# Mutating an antibody Fv against YmgB/AriR

The target was the biofilm development protein YmgB/AriR.

Target sequence: MGIPGQALQNTHETLSQIIGKGIMELHRQGVDIQLGNLLAYLTGEQEKESDEARRFFIDLAIGLLSI

Starting Fv, numbered sequentially along its heavy (H:) and light (L:) chains: VH: EVQLVESGGGLVQPGGSLRLSCAASGFTFNVYDMNWVRQAPGKGLEWVGEIRSKVYSYTTHYAESVKGRFTISRDDSKNSLYLQMNSLKTEDTAVYYCARAQKLLSSGGYFPLFMDPWGQGTTVTVSS VL: DIVMTQTPLSLSVTPGQPASISCKSSQSLEVGKGKYNLNWVLQKPGQSPQRLIYEVSNRSSGVPDRFSGSGSGTDFTLKISRVEAEDVGVYYCMQMLGPPTFGQGTKLEIK

This is the structural model for those sequences.
Amino acid sequence: MGIPGQALQNTHETLSQIIGKGIMELHRQGVDIQLGNLLAYLTGEQEKESDEARRFFIDLAIGLLSI
Amino acid sequence: EVQLVESGGGLVQPGGSLRLSCAASGFTFNVYDMNWVRQAPGKGLEWVGEIRSKVYSYTTHYAESVKGRFTISRDDSKNSLYLQMNSLKTEDTAVYYCARAQKLLSSGGYFPLFMDPWGQGTTVTVSS
Amino acid sequence: DIVMTQTPLSLSVTPGQPASISCKSSQSLEVGKGKYNLNWVLQKPGQSPQRLIYEVSNRSSGVPDRFSGSGSGTDFTLKISRVEAEDVGVYYCMQMLGPPTFGQGTKLEIK
């Protein structure tokens, strides 16, 4: 049984977590927080990620930010 | 899964033109800078040029040996990279590879740049 | 342009023996403190190039640990602790700090 807003809410929270972690990591490393640097970070994280579900969400984050 | 496939190679006379294509699949093409690299018969690898991603305004750069004769373009809606080669010379004879520029954030705040993956190549022969 | 010089240009190695390839750049490849843009690419016979090692010493996925990279500044080394038949091909060092350039290649053969 699906709760209509729940899947969208969970996706939004997951994307926010991925993007937020990326911004925090750029800051921690002393890298300028710019879209190009965030995309480079996320594409690198996707390359390293072995969990298929996590890779999927990283791909969604990359897609969202590339519009 | 991640693939690059070049096409459009063939035989052409000096002074002629040829257009190569590189079809990308299995990754979000529009966020990656893309490169062309060539290899003359029995020789090593030579960078031809790059085109940057949309976030970097599709800026292009070329090796001096091809500048003014070759033009790199891309169509992100078709996941495709192109190399327009004009005023071809016999020294342009080579296998042409497309390659994706890749980066990983390294400790100390750096994005080391490398090429991965590479396509299978397409052969261009410039001969009378 | 940054010139990349490899030595030797050809190696013939008995299986199980070590191999070492040197790459020297005409200027420092440093991108940050202690970090260098030096990559190794392998082209096996009849195949396209493939990434072997990036940022001096990081092995690509699926690359055996008998491959190791080291170096700093302008001097870098690729070592294979025990050469196997599958290791044959041409090894290139390359940099992307400036316009990309490659070493001449080192052809590795089995003796």

All structures and outcomes here were computed predictions, and nothing was measured in a lab.

## Mutant 1

H:Ser106 to Lys and H:Gly108 to Asp, both in CDR-H3, together scored below the parent, the starting Fv. The serine had grazed target Gln29, and the glycine had made a backbone hydrogen bond to it. The mutant could not be placed reliably, but two larger, charged side chains may have distorted this stretch of loop.

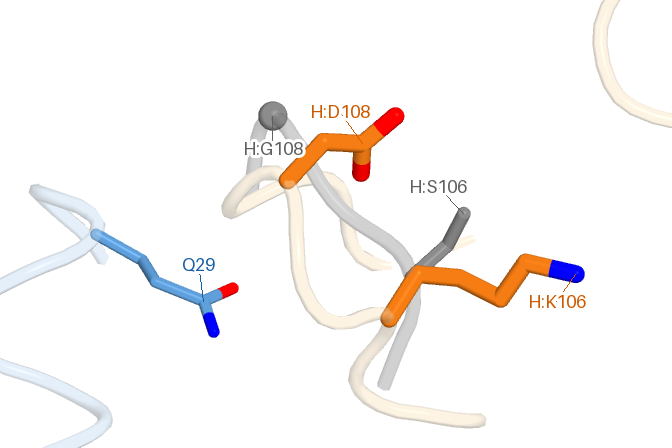
H:Gly108 to Asp and H:Ser106 to Lys near target Gln29, with old side chains gray, new ones orange and target residues blue. In every panel, a dashed line is a polar contact in that particular model; the discussion ignores those that don't recur across predictions.

## Mutant 2

H:Phe114 to Tyr, in CDR-H3, was a predicted loss, and the parent stayed. The phenylalanine had no consistent contact with the target, and the tyrosine's position was uncertain. The contacts did not explain the cost of adding a hydroxyl.

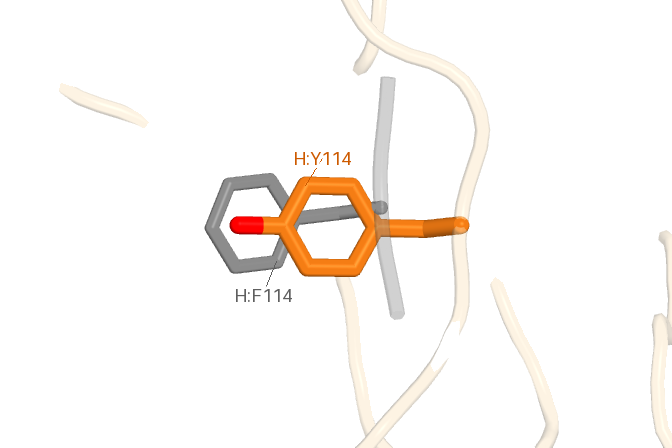
H:Phe114 to Tyr, with no target residue near enough to draw.

## Mutant 3

With H:Tyr56 to Val in CDR-H2 and H:Phe111 to Leu in CDR-H3, the Fv was predicted to bind worse than the parent. The tyrosine had brushed target Gly36 and Asn37, while the phenylalanine lay against target Asn37 and Ala40. Smaller aliphatic groups may have covered this helix less well than the rings, though no dependable model emerged to show it.

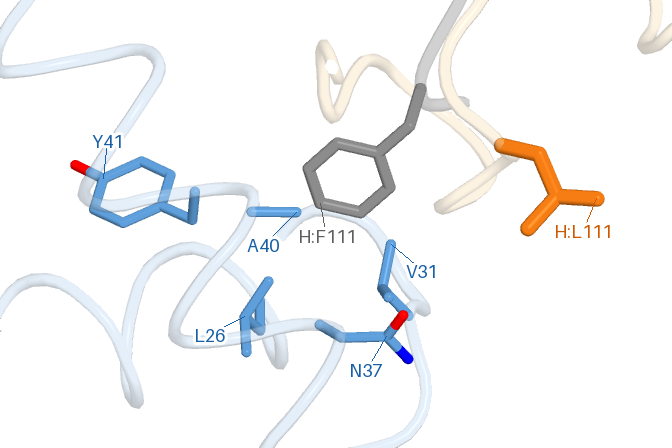
H:Phe111 to Leu, overlaid on the parent's pose, with target Leu26, Val31, Asn37, Ala40 and Tyr41.

## Mutant 4

Pairing H:Asn30 to Asp in CDR-H1 with H:Leu104 to Asn in CDR-H3 gave a predicted loss. H:Asn30 had only just reached target Ser66, whereas the leucine rested on target Gly44. A helical glycine leaves a shallow patch that a nonpolar side chain can cover, and an amide may have suited it less. The new contacts were unresolved.

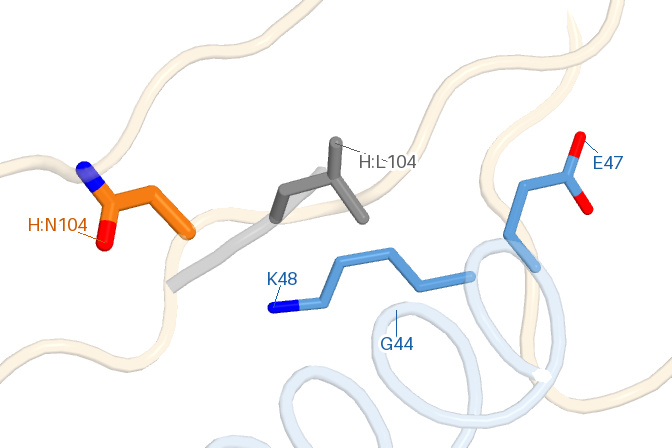
H:Leu104 to Asn, superposed on the parent's pose, with target Gly44, Glu47 and Lys48.

## Mutant 5

On its own, H:Tyr56 to Lys scored below the parent. The ring had made only glancing contact with target Gly36 and Asn37, yet its replacement left the docking uncertain. A flexible, charged chain was perhaps a poor substitute for a flat ring beside these uncharged residues.

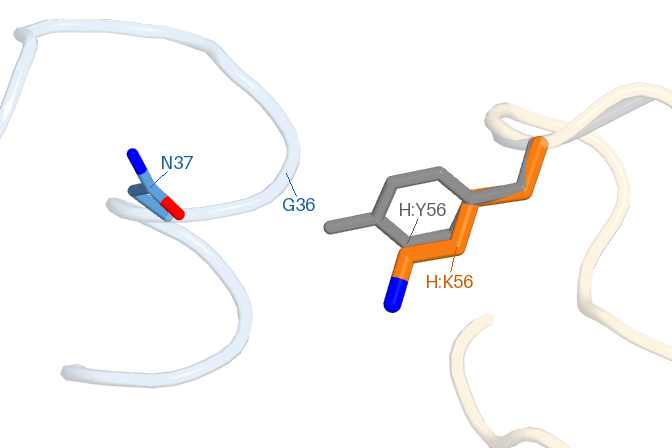
H:Tyr56 to Lys, overlaid on the parent's pose, beside target Gly36 and Asn37.

## Mutant 6

The mutant carrying H:Val55 to Ile in CDR-H2 and H:Gly108 to Ser in CDR-H3 was predicted to bind worse. The valine had sat against target Leu35 and Gly36, and the glycine had its backbone bond to target Gln29. Either position might have been short of room for extra atoms, but no trustworthy pose was available to check.

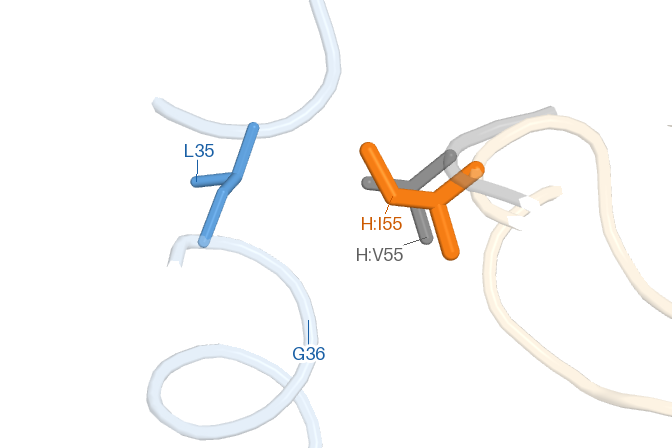
H:Val55 to Ile with target Leu35 and Gly36.

## Mutant 7

H:Val31 to Met in CDR-H1, together with H:Leu104 to Ser, scored below the parent. The valine had met a hydrophobic patch formed by target Leu39 and Ile62, and the leucine had covered target Gly44. Methionine may have been too long, or serine too small and polar. Neither could be located with confidence.

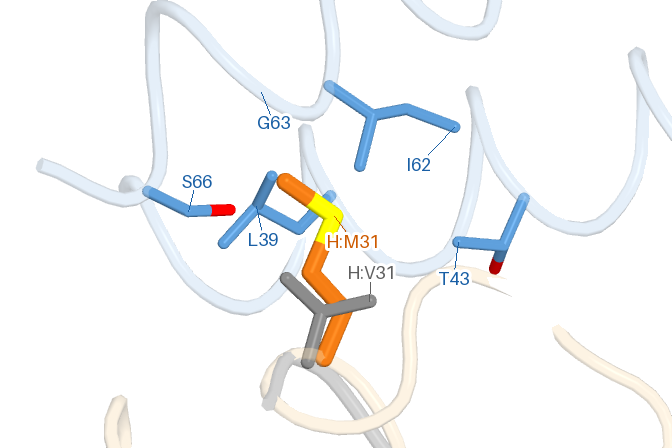
H:Val31 to Met, laid onto the parent's pose, with target Leu39, Thr43, Ile62, Gly63 and Ser66.

## Mutant 8

Changing H:Ser107 to Arg in CDR-H3 brought a predicted loss. The serine had merely skimmed target Gln29, so there was little direct contact to lose. The mutant's placement was unclear, and a penalty from arginine's bulk or charge remained a guess.

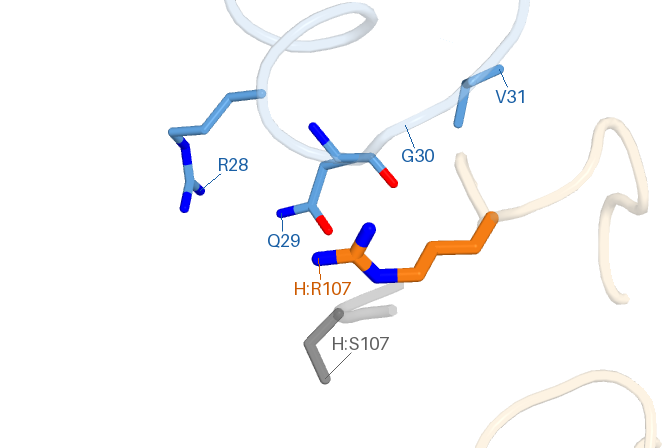
H:Ser107 to Arg, overlaid on the parent's pose, with target Arg28, Gln29, Gly30 and Val31.

## Mutant 9

After H:Val31 to His and H:Gly109 to Gln, the Fv was predicted to bind worse. Histidine put a polar ring where valine had met target Leu39 and Ile62. Glutamine replaced a CDR-H3 glycine that made a backbone hydrogen bond to target Gln29, possibly restricting the loop's shape. The complex was too uncertain to show which mattered.

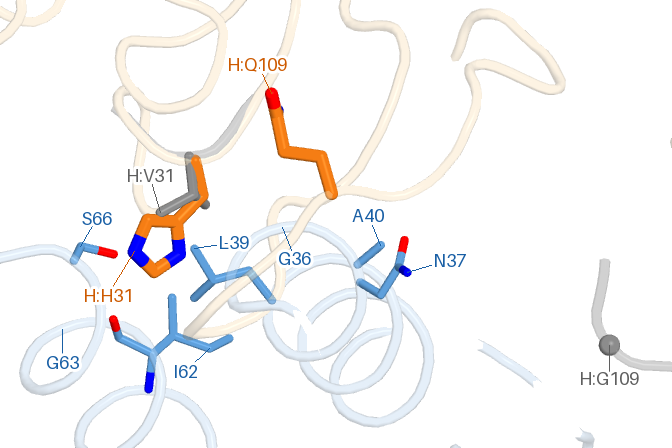
H:Val31 to His and H:Gly109 to Gln on the parent's pose, with target Gly36, Asn37, Leu39, Ala40, Ile62, Gly63 and Ser66.

## Mutant 10

H:Val55 to Pro with H:Phe111 to Met scored below the parent. The original residues had leaned on one target helix, valine at Leu35 and Gly36 and phenylalanine at Asn37 and Ala40. No reliable arrangement was found for the mutant. Proline could have reshaped CDR-H2, or methionine could have lacked the ring's broad, rigid face.

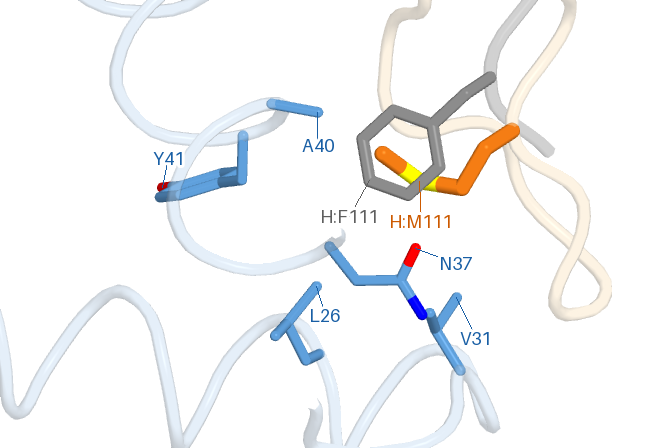
H:Phe111 to Met with target Leu26, Val31, Asn37, Ala40 and Tyr41.

## Mutant 11

Two CDR-H3 mutations, H:Leu105 to Asn and H:Ser107 to Asp, produced a predicted loss, so the starting Fv remained the parent. The leucine had nestled against target Gln29 and Tyr41, with the serine at the fringe of Gln29. Losing nonpolar surface against the tyrosine was a plausible cause, though the added charge could also have contributed and the new geometry was undetermined.

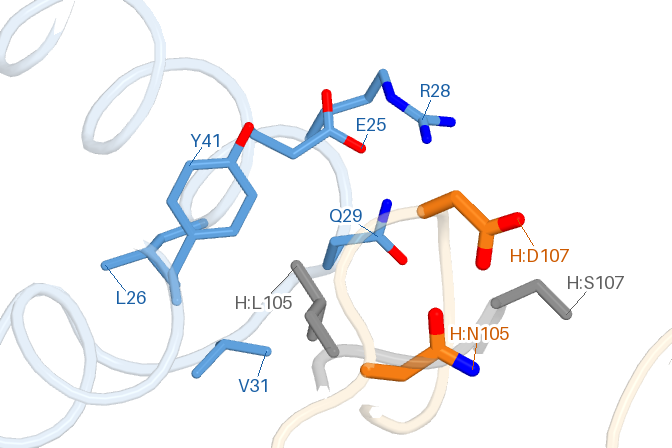
H:Leu105 to Asn and H:Ser107 to Asp with target Glu25, Leu26, Arg28, Gln29, Val31 and Tyr41.

## Mutant 12

H:Ala101 to Val and H:Leu104 to Ile, both in CDR-H3, scored above the parent and were carried forward. Position 101 had no consistent target contact before or after, and the isoleucine did not hold the leucine's contact with target Gly44. The contacts therefore did not explain the gain. Both new residues were β-branched and might have steadied the loop, but neither was tested alone.

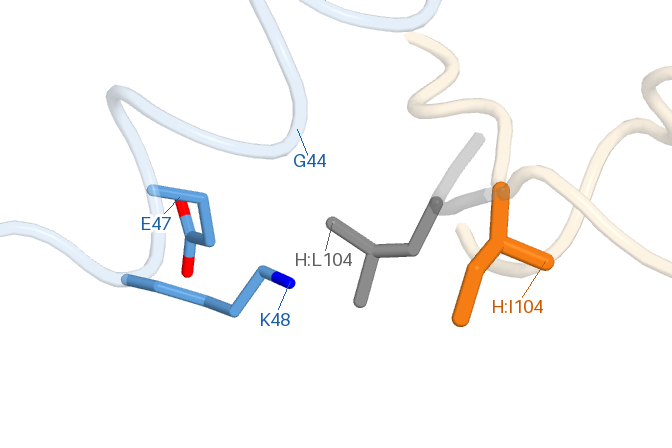
H:Leu104 to Ile with target Gly44, Glu47 and Lys48.

## Mutant 13

Adding H:Arg52 to Gln in CDR-H2 and H:Phe114 to Tyr in CDR-H3 gave a predicted gain, and this mutant became the parent. Neither residue at position 52 engaged the target steadily, while the new tyrosine just reached target Glu47. Elsewhere, H:Gln102 gained a hydrogen bond to target Thr43, and H:Thr28 lost its bond to target Asp59.

The same tyrosine had been a predicted loss in mutant 2. Its effect may have depended on the changes at positions 52, 101 and 104, or H:Gln52 may have outweighed its cost.

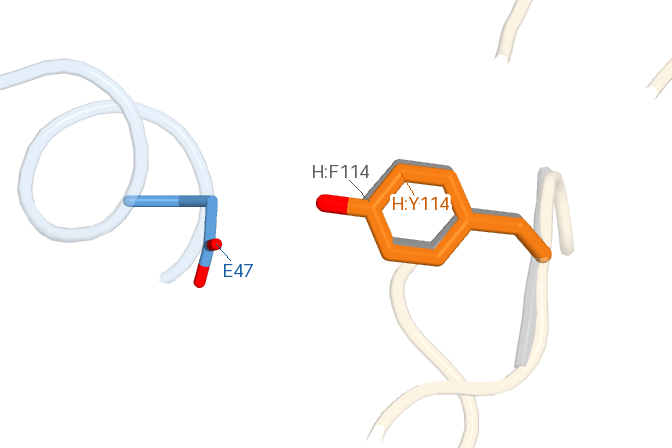
H:Phe114 to Tyr beside target Glu47.

## Mutant 14

H:Tyr32 to Gly in CDR-H1 and H:Tyr56 to Leu in CDR-H2 scored far below the parent and were dropped. In the parent, H:Tyr32 lay against target Thr43, and H:Tyr56 by now rested on target Gly36. The mutant had no well-defined pose. Removing both rings probably stripped away packing along that helix, though their shares could not be separated.

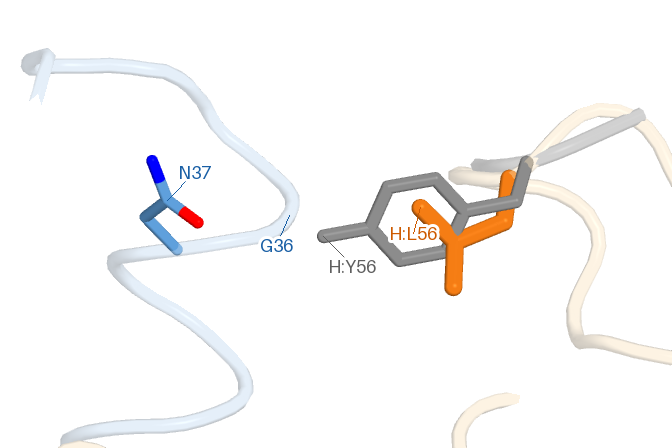
H:Tyr56 to Leu with target Gly36 and Asn37.

## Mutant 15

With H:Asn30 to Leu in CDR-H1 and H:Asp116 to Gly in CDR-H3, the Fv was predicted to bind far worse, and the parent was kept. The asparagine had lightly touched target Ser66, and the aspartate had sat near the similarly charged target Glu47.

Removing that repulsion might have been expected to help, yet the complex could no longer be modelled with confidence. The aspartate may have supported the base of CDR-H3, or leucine may have been ill suited to a polar edge.

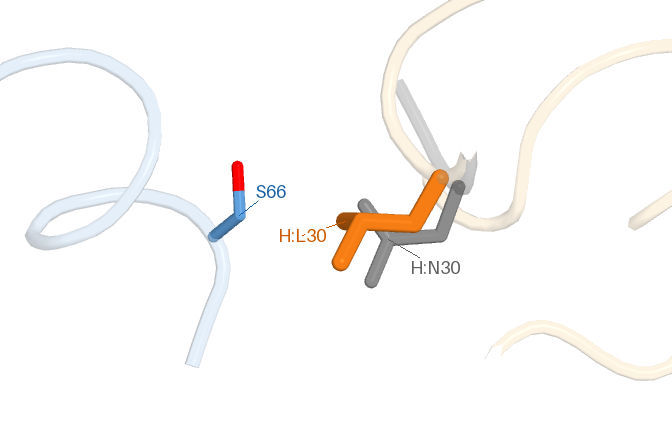
H:Asn30 to Leu beside target Ser66.

## Mutant 16

H:Pro112 to Leu, in CDR-H3, scored far above the parent and was carried forward. Neither residue made steady contact with the target, so the effect appeared indirect. H:Gln102 gained a hydrogen bond to the backbone of target Thr43 and settled against target Glu47, while H:Ile104 came to rest on target Gly44. Meanwhile, H:Tyr110 gave up its contacts with target Leu26, Asn37 and Ala40.

Releasing proline's backbone constraint may have let the first part of the loop seat better on the helix.

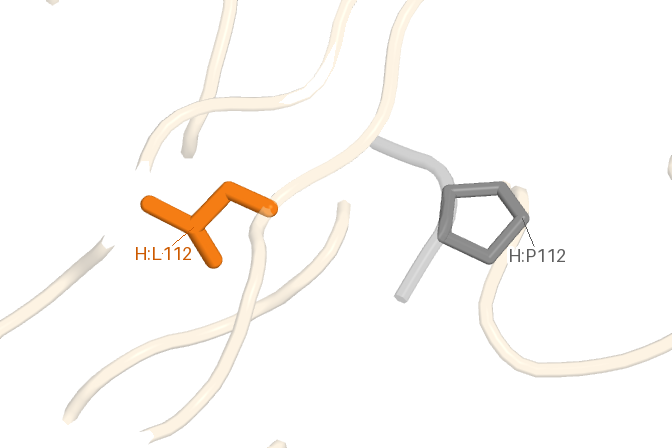
H:Pro112 to Leu, with the old binder laid onto the new pose and no target residue near enough to draw.

## Mutant 17

H:Phe111 to His, in CDR-H3, was a large predicted loss and was not kept. The histidine stayed against target Ala40 and exchanged the phenylalanine's packing against target Asn37 for a hydrogen bond. Farther away, H:Tyr56 came off target Gly36, and H:Gln102 lost both its bond to the side chain of target Thr43 and its contact with target Glu47.

The larger, nonpolar ring seemed to help position both loops, a role the new hydrogen bond apparently could not replace.

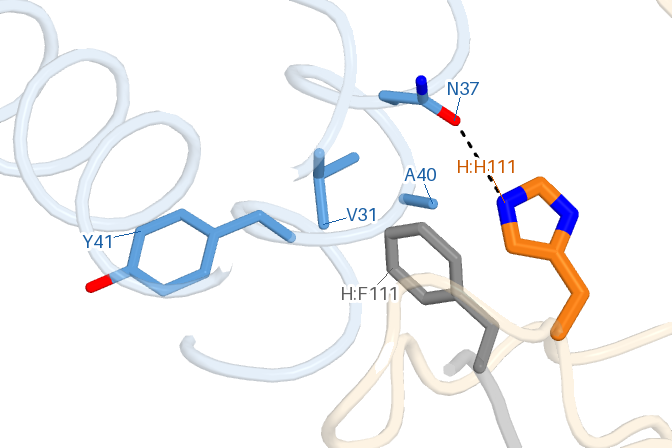
H:Phe111 to His with target Val31, Asn37, Ala40 and Tyr41.

## The final design

The best design was mutant 16, which carried H:Arg52 to Gln, H:Ala101 to Val, H:Leu104 to Ile, H:Pro112 to Leu and H:Phe114 to Tyr. It was predicted to bind far better than the starting Fv, with a confidently modelled interface.

Final sequence: VH: EVQLVESGGGLVQPGGSLRLSCAASGFTFNVYDMNWVRQAPGKGLEWVGEIQSKVYSYTTHYAESVKGRFTISRDDSKNSLYLQMNSLKTEDTAVYYCARVQKILSSGGYFLLYMDPWGQGTTVTVSS VL: DIVMTQTPLSLSVTPGQPASISCKSSQSLEVGKGKYNLNWVLQKPGQSPQRLIYEVSNRSSGVPDRFSGSGSGTDFTLKISRVEAEDVGVYYCMQMLGPPTFGQGTKLEIK

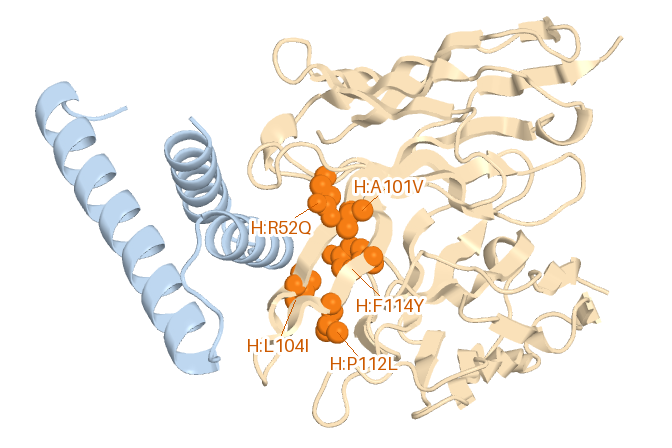
The whole final complex, with the target pale blue, the binder pale orange and side chains that differ from the start as orange spheres.

## What this target wants from a binder

The predictions favored nonpolar and aromatic cover along the target helix from Leu35 to Lys48. Compact aliphatic residues supplied much of it: H:Val55 on target Leu35 and Gly36, H:Val31 on Leu39 and nearby Ile62, H:Ile104 on Gly44, and H:Leu105 on Tyr41 and nearby Gln29. Rings added to it, with H:Tyr56 on target Gly36, H:Phe111 on Asn37 and Ala40, and H:Tyr32 on Thr43.

The favored polar contacts were hydrogen bonds from H:Gln102 to target Thr43, a backbone bond from H:Gly108 to target Gln29, and a salt bridge from framework L:Arg51 to target Glu47.

Single mutations argued against histidine at H:111, lysine at H:56 and arginine at H:107. Paired mutations argued less directly against making H:104 or H:105 polar, replacing the glycines at H:108 and H:109, or trading H:Asp116 for glycine. The predictions favored keeping the hydrophobic contacts while adjusting the residues behind them, most clearly with leucine in place of proline at H:112.